# Fitting a helical minibinder to restriction endonuclease subunit R

How can a small helical protein cover an oily surface while also accommodating the polar groups around it? That is the problem posed by this site on restriction endonuclease subunit R from Bacteroidia, where a helix and neighboring strands present aliphatic and aromatic side chains among amides, charges and exposed backbone. Burying nonpolar surface is generally favorable, whereas a buried polar group needs a partner to replace the water it loses.

The target sequence, possibly a single domain of the protein: MHILNLPEFSFRMRNEKGQTMIFDEFRKKWIVNTPEEWVRQNMVKYLNLHKGYPSTLMSLEKRVLVNGLSQRYDLLVRDRSGKPLMIAEFKAPGVGIDQSVVDQAIRYNNMLHAPYILISNGLNHFAFHLEMTAGSYSFLNDIPVFENLK

The 69-residue starting binder: SSELEEILAIAESGNYDDRDFHPILSFFLEQLQDRAGELTEEELARAKDAVGRMMYQFYVKLREEEERQ

Modelled complex:
Amino acid sequence: MHILNLPEFSFRMRNEKGQTMIFDEFRKKWIVNTPEEWVRQNMVKYLNLHKGYPSTLMSLEKRVLVNGLSQRYDLLVRDRSGKPLMIAEFKAPGVGIDQSVVDQAIRYNNMLHAPYILISNGLNHFAFHLEMTAGSYSFLNDIPVFENLK
Amino acid sequence: SSELEEILAIAESGNYDDRDFHPILSFFLEQLQDRAGELTEEELARAKDAVGRMMYQFYVKLREEEERQ
Repeated sequence: MHILNLPEFSFRMRNEKGQTMIFDEFRKKWIVNTPEEWVRQNMVKYLNLHKGYPSTLMSLEKRVLVNGLSQRYDLLVRDRSGKPLMIAEFKAPGVGIDQSVVDQAIRYNNMLHAPYILISNGLNHFAFHLEMTAGSYSFLNDIPVFENLK
Repeated sequence: SSELEEILAIAESGNYDDRDFHPILSFFLEQLQDRAGELTEEELARAKDAVGRMMYQFYVKLREEEERQ
């Protein structure tokens, strides 16, 4: 397992036919534990357990249409009224966060209008808040706690 | 770090053409991931501000393109 820049969490793990499997506690199923899946599972636990994101308001791997093409984002967080609050994109730890990842997140968010974007490879966590009056996707110092999302 | 200062000045002035947008953004993302511990607090803050403003420019461009369709 890759060592991430996150607290350690306990997971249900098993080997099936030579593949390491991880139990996704949010979708209630066993998934192949790829390096990217490892980041996703740890990030979702972190958001839930350390940042107060309710599991019922987080949707994993949901499809949207972007310019008529089916696209899938890794995580959508909604507020309690159902409005998008944050989209997140996760990459394997060996994958640098480059401009193409950032562009993709902005393109998805152009359809959803979530005020927050999170991009993480488990080692670097980039959180942004769209501040229209300042003309910026302002970089946040830390991943925001759920109750501070507006 | 004279390269970082030059590219920061370019990004902050907005004096770059569309061909340079992606290379400049990639440069800052690399600095923030691979060399963050080597940056002063001022350099770090300026790089983050540059990224945020460039992301917003791209956001605005996408919205303007949709409004024209």

All structures here are computed, and so is every judgment that a mutation strengthens, weakens or preserves binding; nothing is measured.

Binder helices 2 and 3 form the starting interface. Each trial mutates the parent sequence, meaning the best design up to that point. Residues belong to the binder unless labeled as the target's.

## Trial 1: V51I+Y59K+E66R

With V51I+Y59K+E66R in place, predicted binding is far weaker than for the parent sequence. In the parent's helix 3, V51 rests against target F128 and F139, Y59 lies among target I106, L130, M132 and Y137, and E66 hydrogen-bonds to target N110. The variant cannot be placed reliably, so its contacts are unknown. Putting a lysine in such oily surroundings is a plausible cost, though the three mutations cannot be separated.

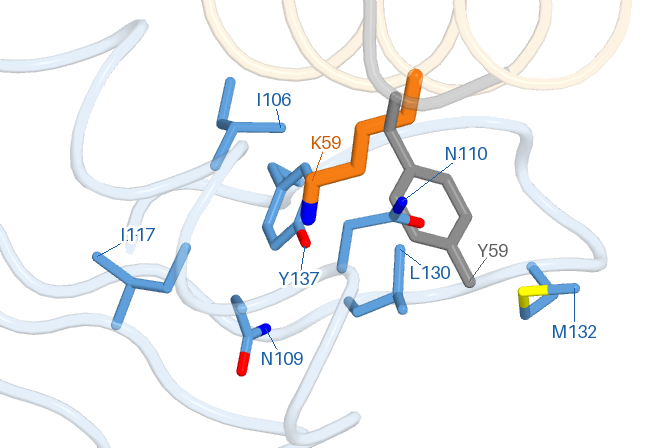
Y59K laid onto the parent's pose near target I106, L130, M132 and Y137, with the old side chain gray, the new one orange and target residues blue. These views use one predicted model apiece and draw its polar contacts as dashes; some don't hold up in repeat predictions, and the text doesn't count them.

## Trial 2: H22G

The H22G variant is predicted to bind more strongly. H22, in helix 2, hydrogen-bonds to target Q99 and D103, while glycine only grazes Q99. Elsewhere, S26 gains a hydrogen bond to the backbone of target Q99 and L29 reaches target I97, although V51 loses target F128. Removing the ring may let helix 2 settle more comfortably, a reminder that hydrogen bonds do not always repay the space their side chain needs. H22G enters the parent sequence.

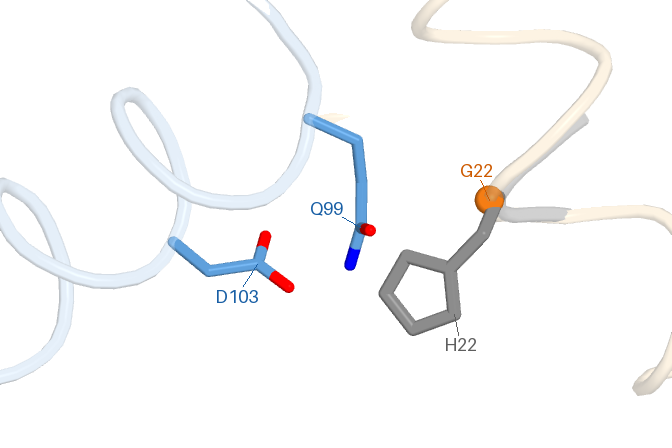
H22G beside target Q99 and D103.

## Trial 3: D49N

Predicted binding after D49N is essentially unchanged. Neither aspartate nor asparagine at this helix 3 position makes lasting contact with the target, which probably explains why removing the charge matters so little. The parent sequence keeps D49.

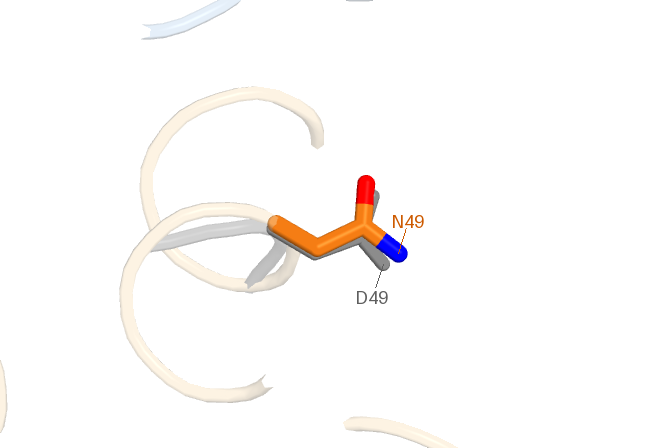
D49N, with no target residue close enough to be drawn.

## Trial 4: R53A

By the model's reckoning, the R53A variant is a weaker binder than the parent sequence. R53, in helix 3, hydrogen-bonds to the backbone of target A134; alanine cannot, and merely brushes target S136. Y56 also loses target M132, and R63 loses its hydrogen bond to target H113, though V51 regains target F128. The long arginine may help steady this stretch of helix against the target, and it is retained.

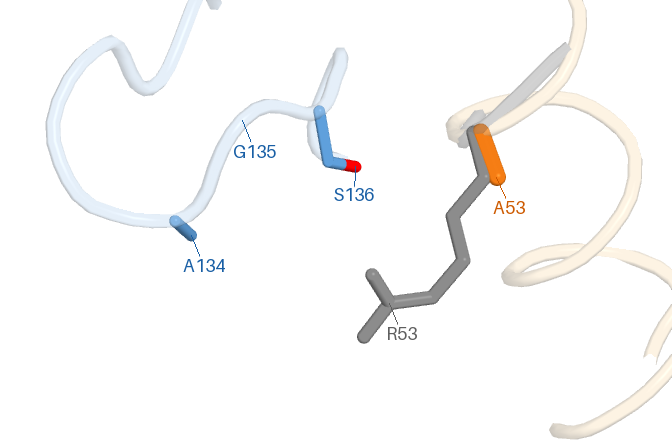
R53A near target A134, G135 and S136.

## Trial 5: S26Y+Q33Y+F58K

S26Y+Q33Y+F58K is predicted to destabilize the complex greatly, and no dependable bound structure emerges. In the parent, S26 and Q33 of helix 2 hydrogen-bond to the backbone of target Q99 and I97, respectively, while F58 of helix 3 lies along target D103, I106 and R107. Tyrosines could crowd those backbone sites, and lysine would bring a positive charge near target R107. Any of these could contribute.

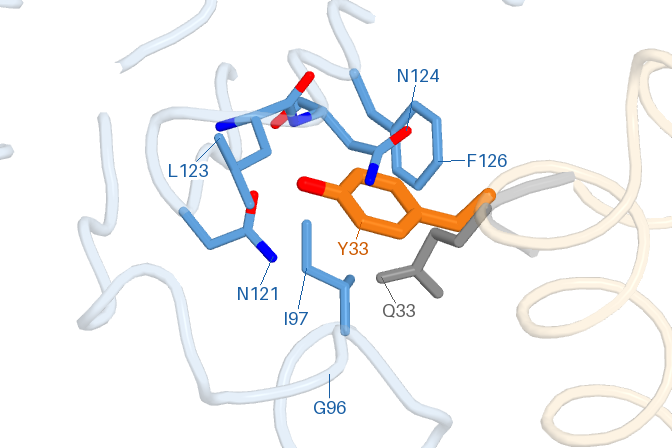
Q33Y laid onto the parent's pose near target I97, N124 and F126.

## Trial 6: Y56H

With Y56H in place, computed binding is much weaker than for the parent sequence. Y56, in helix 3, touches target L130, M132, G135 and S136. Histidine keeps G135 and S136 but loses the hydrophobic pair, and R53's hydrogen bond to target A134 disappears too. The smaller, more polar ring seems a poor cover for this patch, so tyrosine stays.

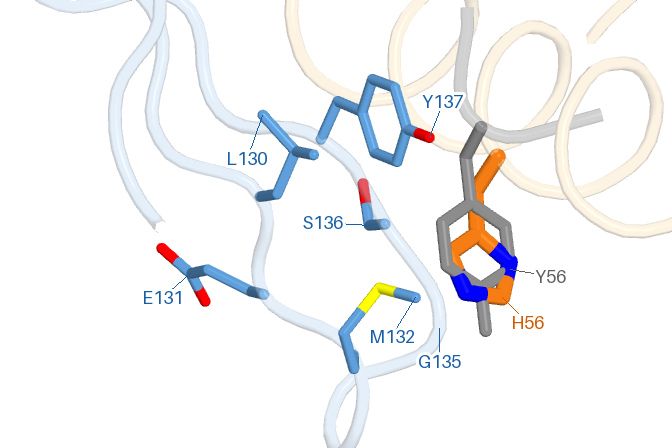
Y56H near target L130, M132, G135 and S136.

## Trial 7: Q33S+G52P+R63N

The Q33S+G52P+R63N variant is expected to bind far less strongly, and its placement is too uncertain to interpret. In the parent, Q33 bonds to the backbone of target I97, G52 in helix 3 makes a backbone-to-backbone hydrogen bond with target Y137, and R63, farther along, bonds to target H113 and the backbone of target N110. Serine and asparagine may be too short to reach, while proline lacks a backbone NH and tends to distort helices. No single cause can be assigned.

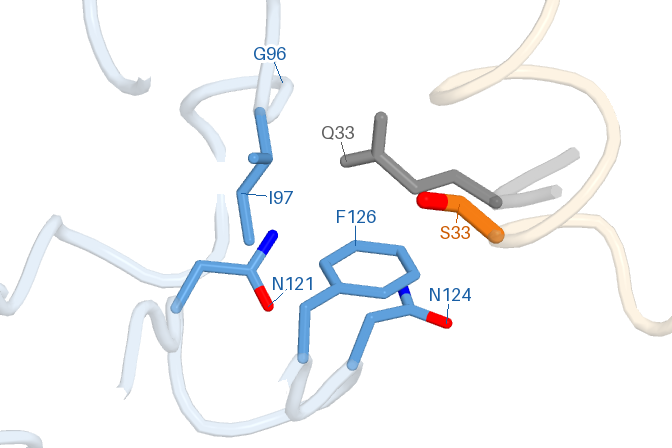
Q33S near target I97, N124 and F126.

## Trial 8: Q33L

Predicted binding after Q33L is sharply reduced. Leucine preserves glutamine's contact with target N124 and F126, but loses target I97, including the backbone hydrogen bond. Nearby, L29 loses target D98 and V102, and L25 trades target Q99 for V102; Y59 picks up target N110. Because leucine is similar in size but lacks an amide, this single mutation suggests that Q33's hydrogen bond helps position helix 2. Glutamine stays.

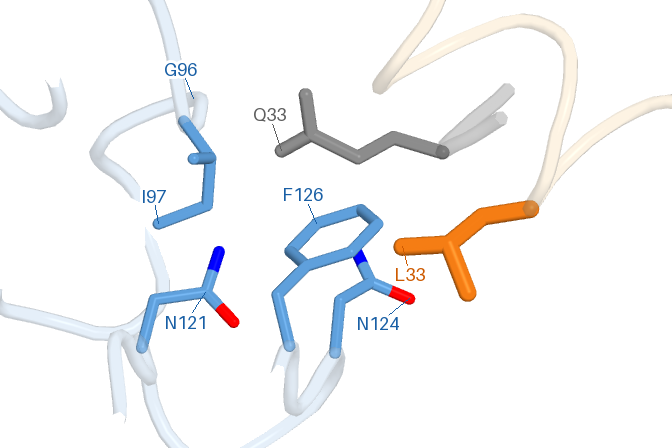
Q33L near target I97, N124 and F126.

## Trial 9: G52A+Y56F+Y59M

The model rates G52A+Y56F+Y59M a stronger binder than the parent sequence. All three positions lie in helix 3. A52 gives up glycine's backbone hydrogen bond and nestles against target Y137, S138 and F139. F56 keeps target M132 and G135, exchanging L130 and S136 for Y137. M59 touches target L130 and M132, where tyrosine touched I106, L130 and Y137.

Their neighbors adjust: V51 regains target F128, M55 shifts from target Y137 to L130, and R53 lies against target Y137 instead of bonding to A134. A better nonpolar fit may outweigh the lost hydrogen bonds, and alanine generally favors a helix more than glycine does. The credit belongs to the set, and all three mutations join H22G in the parent sequence.

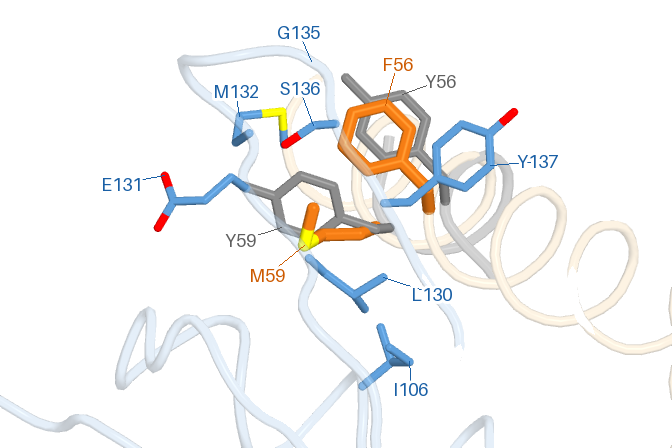
Y56F and Y59M near target I106, L130, M132 and Y137.

## Trial 10: I7V+Q57E+E66D

In the calculation, I7V+Q57E+E66D leaves the complex about as stable as before. Positions 7, in helix 1, and 57, in helix 3, have no persistent target contact with either side chain. D66 hydrogen-bonds to target N110, which E66 only skims in this parent. The bond brings no evident benefit, and the parent sequence stands.

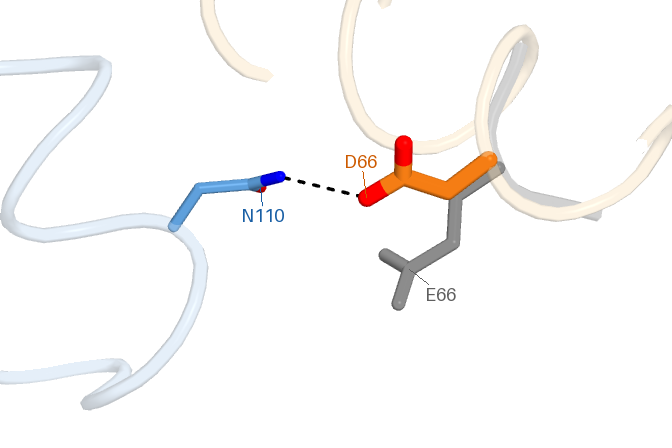
E66D beside target N110.

## Trial 11: L29M+K48H+F56W

With L29M+K48H+F56W in place, modelled binding is far weaker than for the parent sequence. The parent's L29, in helix 2, fits among target I97, D98, V102 and F126. In helix 3, K48 lies against target F139, and F56 meets target M132, G135 and Y137. Tryptophan may be too bulky, or methionine and histidine may fit poorly; without a trustworthy structure for the variant, these remain guesses.

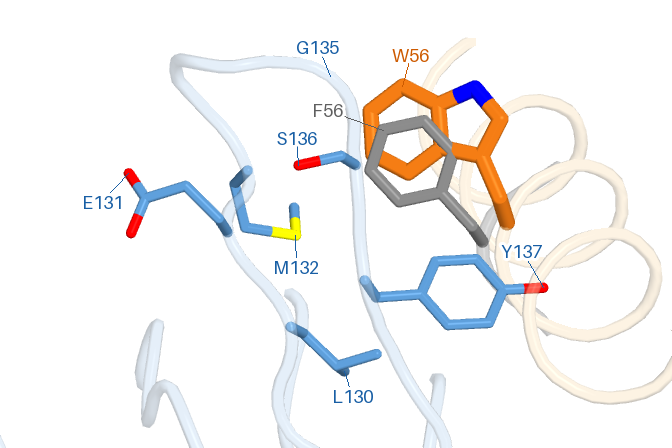
F56W laid onto the parent's pose near target M132, G135 and Y137.

## Trial 12: D17T

The D17T variant is predicted to bind about as strongly as the parent sequence. Position 17 sits in a binder loop, and neither side chain engages the target consistently, so an indifferent result makes sense. The mutation is not carried forward.

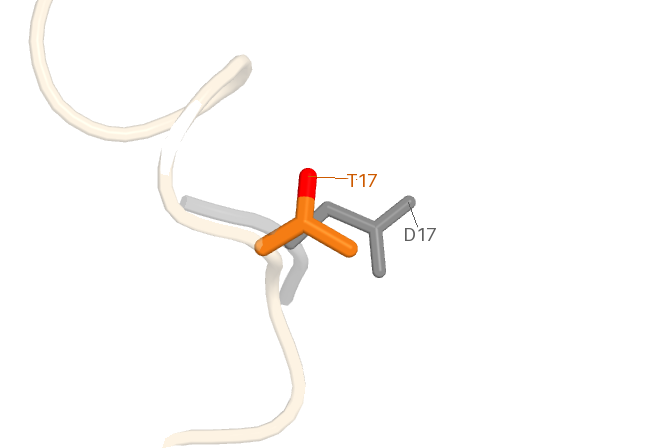
D17T, with no target residue close enough to be drawn.

## Trial 13: E66D

Computed binding after E66D alone is about the same. The shorter aspartate again hydrogen-bonds to target N110, which glutamate hardly reaches. Near the end of helix 3, water probably competes well for both partners, leaving little net gain. E66 remains.

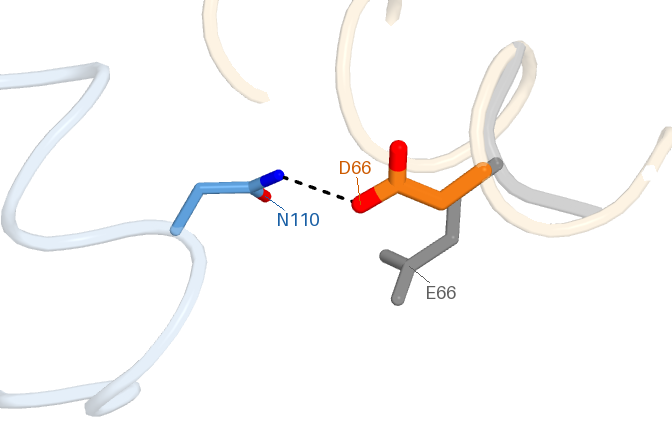
E66D next to target N110.

## Trial 14: L25R+F58Y+R63Y

According to the model, L25R+F58Y+R63Y is a much weaker binder than the parent sequence, with no reliable binding geometry. In the parent, L25 of helix 2 meets target Q99 and V102, F58 covers target D103, I106 and R107, and R63 bonds to target H113 while touching target M132. The mutations put a charge beside a valine, add a hydroxyl to a packed ring and replace a flexible hydrogen-bond donor with a stiffer one. Their individual costs are unresolved.

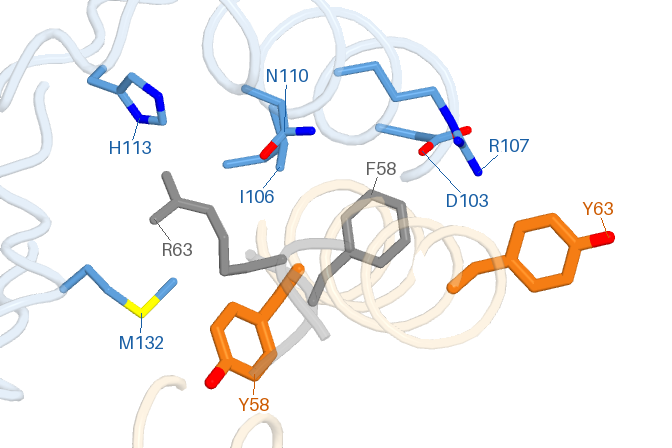
F58Y and R63Y laid onto the parent's pose near target D103, I106, R107, H113 and M132.

## Trial 15: L29I+M55F+V60A

L29I+M55F+V60A is predicted to destabilize the complex severely, leaving the binder's position uncertain. In the parent, L29 contacts target I97, D98, V102 and F126; in helix 3, M55 reaches among target V102, I106, F128 and L130, and V60 touches target M132. Every replacement is still hydrophobic, so shape is the likelier problem: isoleucine branches earlier, phenylalanine is broader and stiffer, and alanine is shorter. Which matters most is unknown.

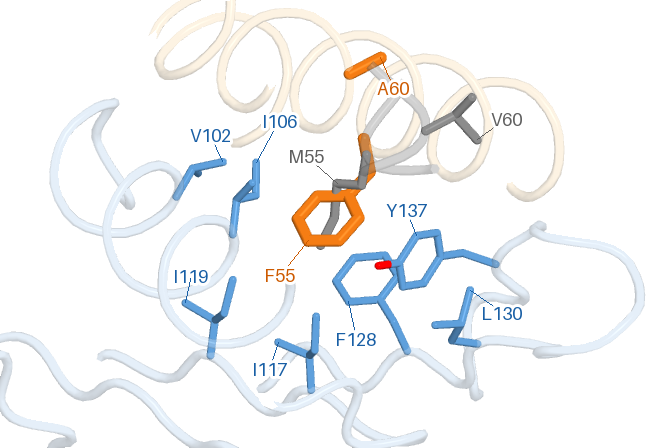
M55F and V60A, with target V102, I106, F128 and L130 drawn.

## Trial 16: D49N

With D49N in place, predicted binding is about the same as for the parent sequence. In this parent, both aspartate and asparagine make only glancing contact with target Y137, probably too little for the charge to matter. D49 is kept.

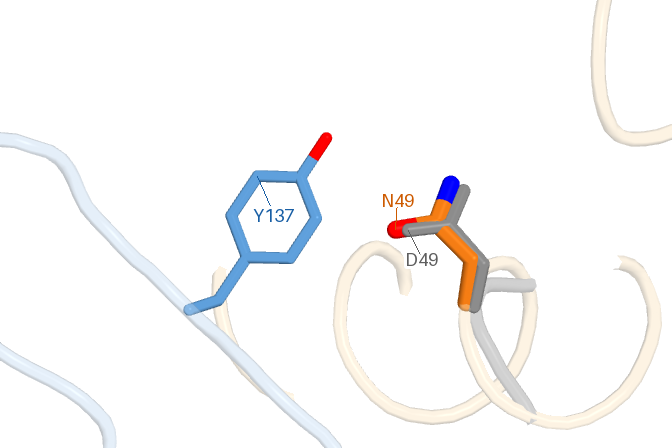
D49N near target Y137.

## What this target wants from a binder

The best design overall is H22G+G52A+Y56F+Y59M, which is predicted to bind more strongly than the starting binder and has a confidently modelled interface.

Its sequence: SSELEEILAIAESGNYDDRDFGPILSFFLEQLQDRAGELTEEELARAKDAVARMMFQFMVKLREEEERQ

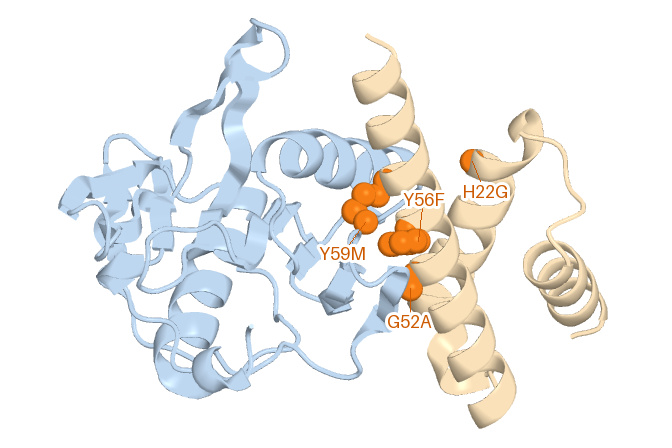
The whole final complex, with the target pale blue, the binder pale orange and side chains that differ from the start as orange spheres.

The predictions favor a closely fitted hydrophobic face on two helices. L25, L29 and L32 cover the region around target I97, V102 and F126, while V51, M55, F58 and L62 span target F139, F128 and I106. Small A52, aromatic F56 and flexible M59 are favored as a set against the target surface from L130 to F139.

Among polar residues, the best support is for Q33, whose amide reaches the backbone of target I97, and for arginine over alanine at 53. S26 and R63 also supply hydrogen bonds, though neither is tested alone. Glycine is preferred to histidine at 22, while the changes tried at 7, 17, 49, 57 and 66 make little difference.

The predictions argue against leucine at 33 and histidine at 56. Less directly, the combined mutations caution against new charges on the hydrophobic face, proline within helix 3, and larger or differently branched side chains in closely packed positions.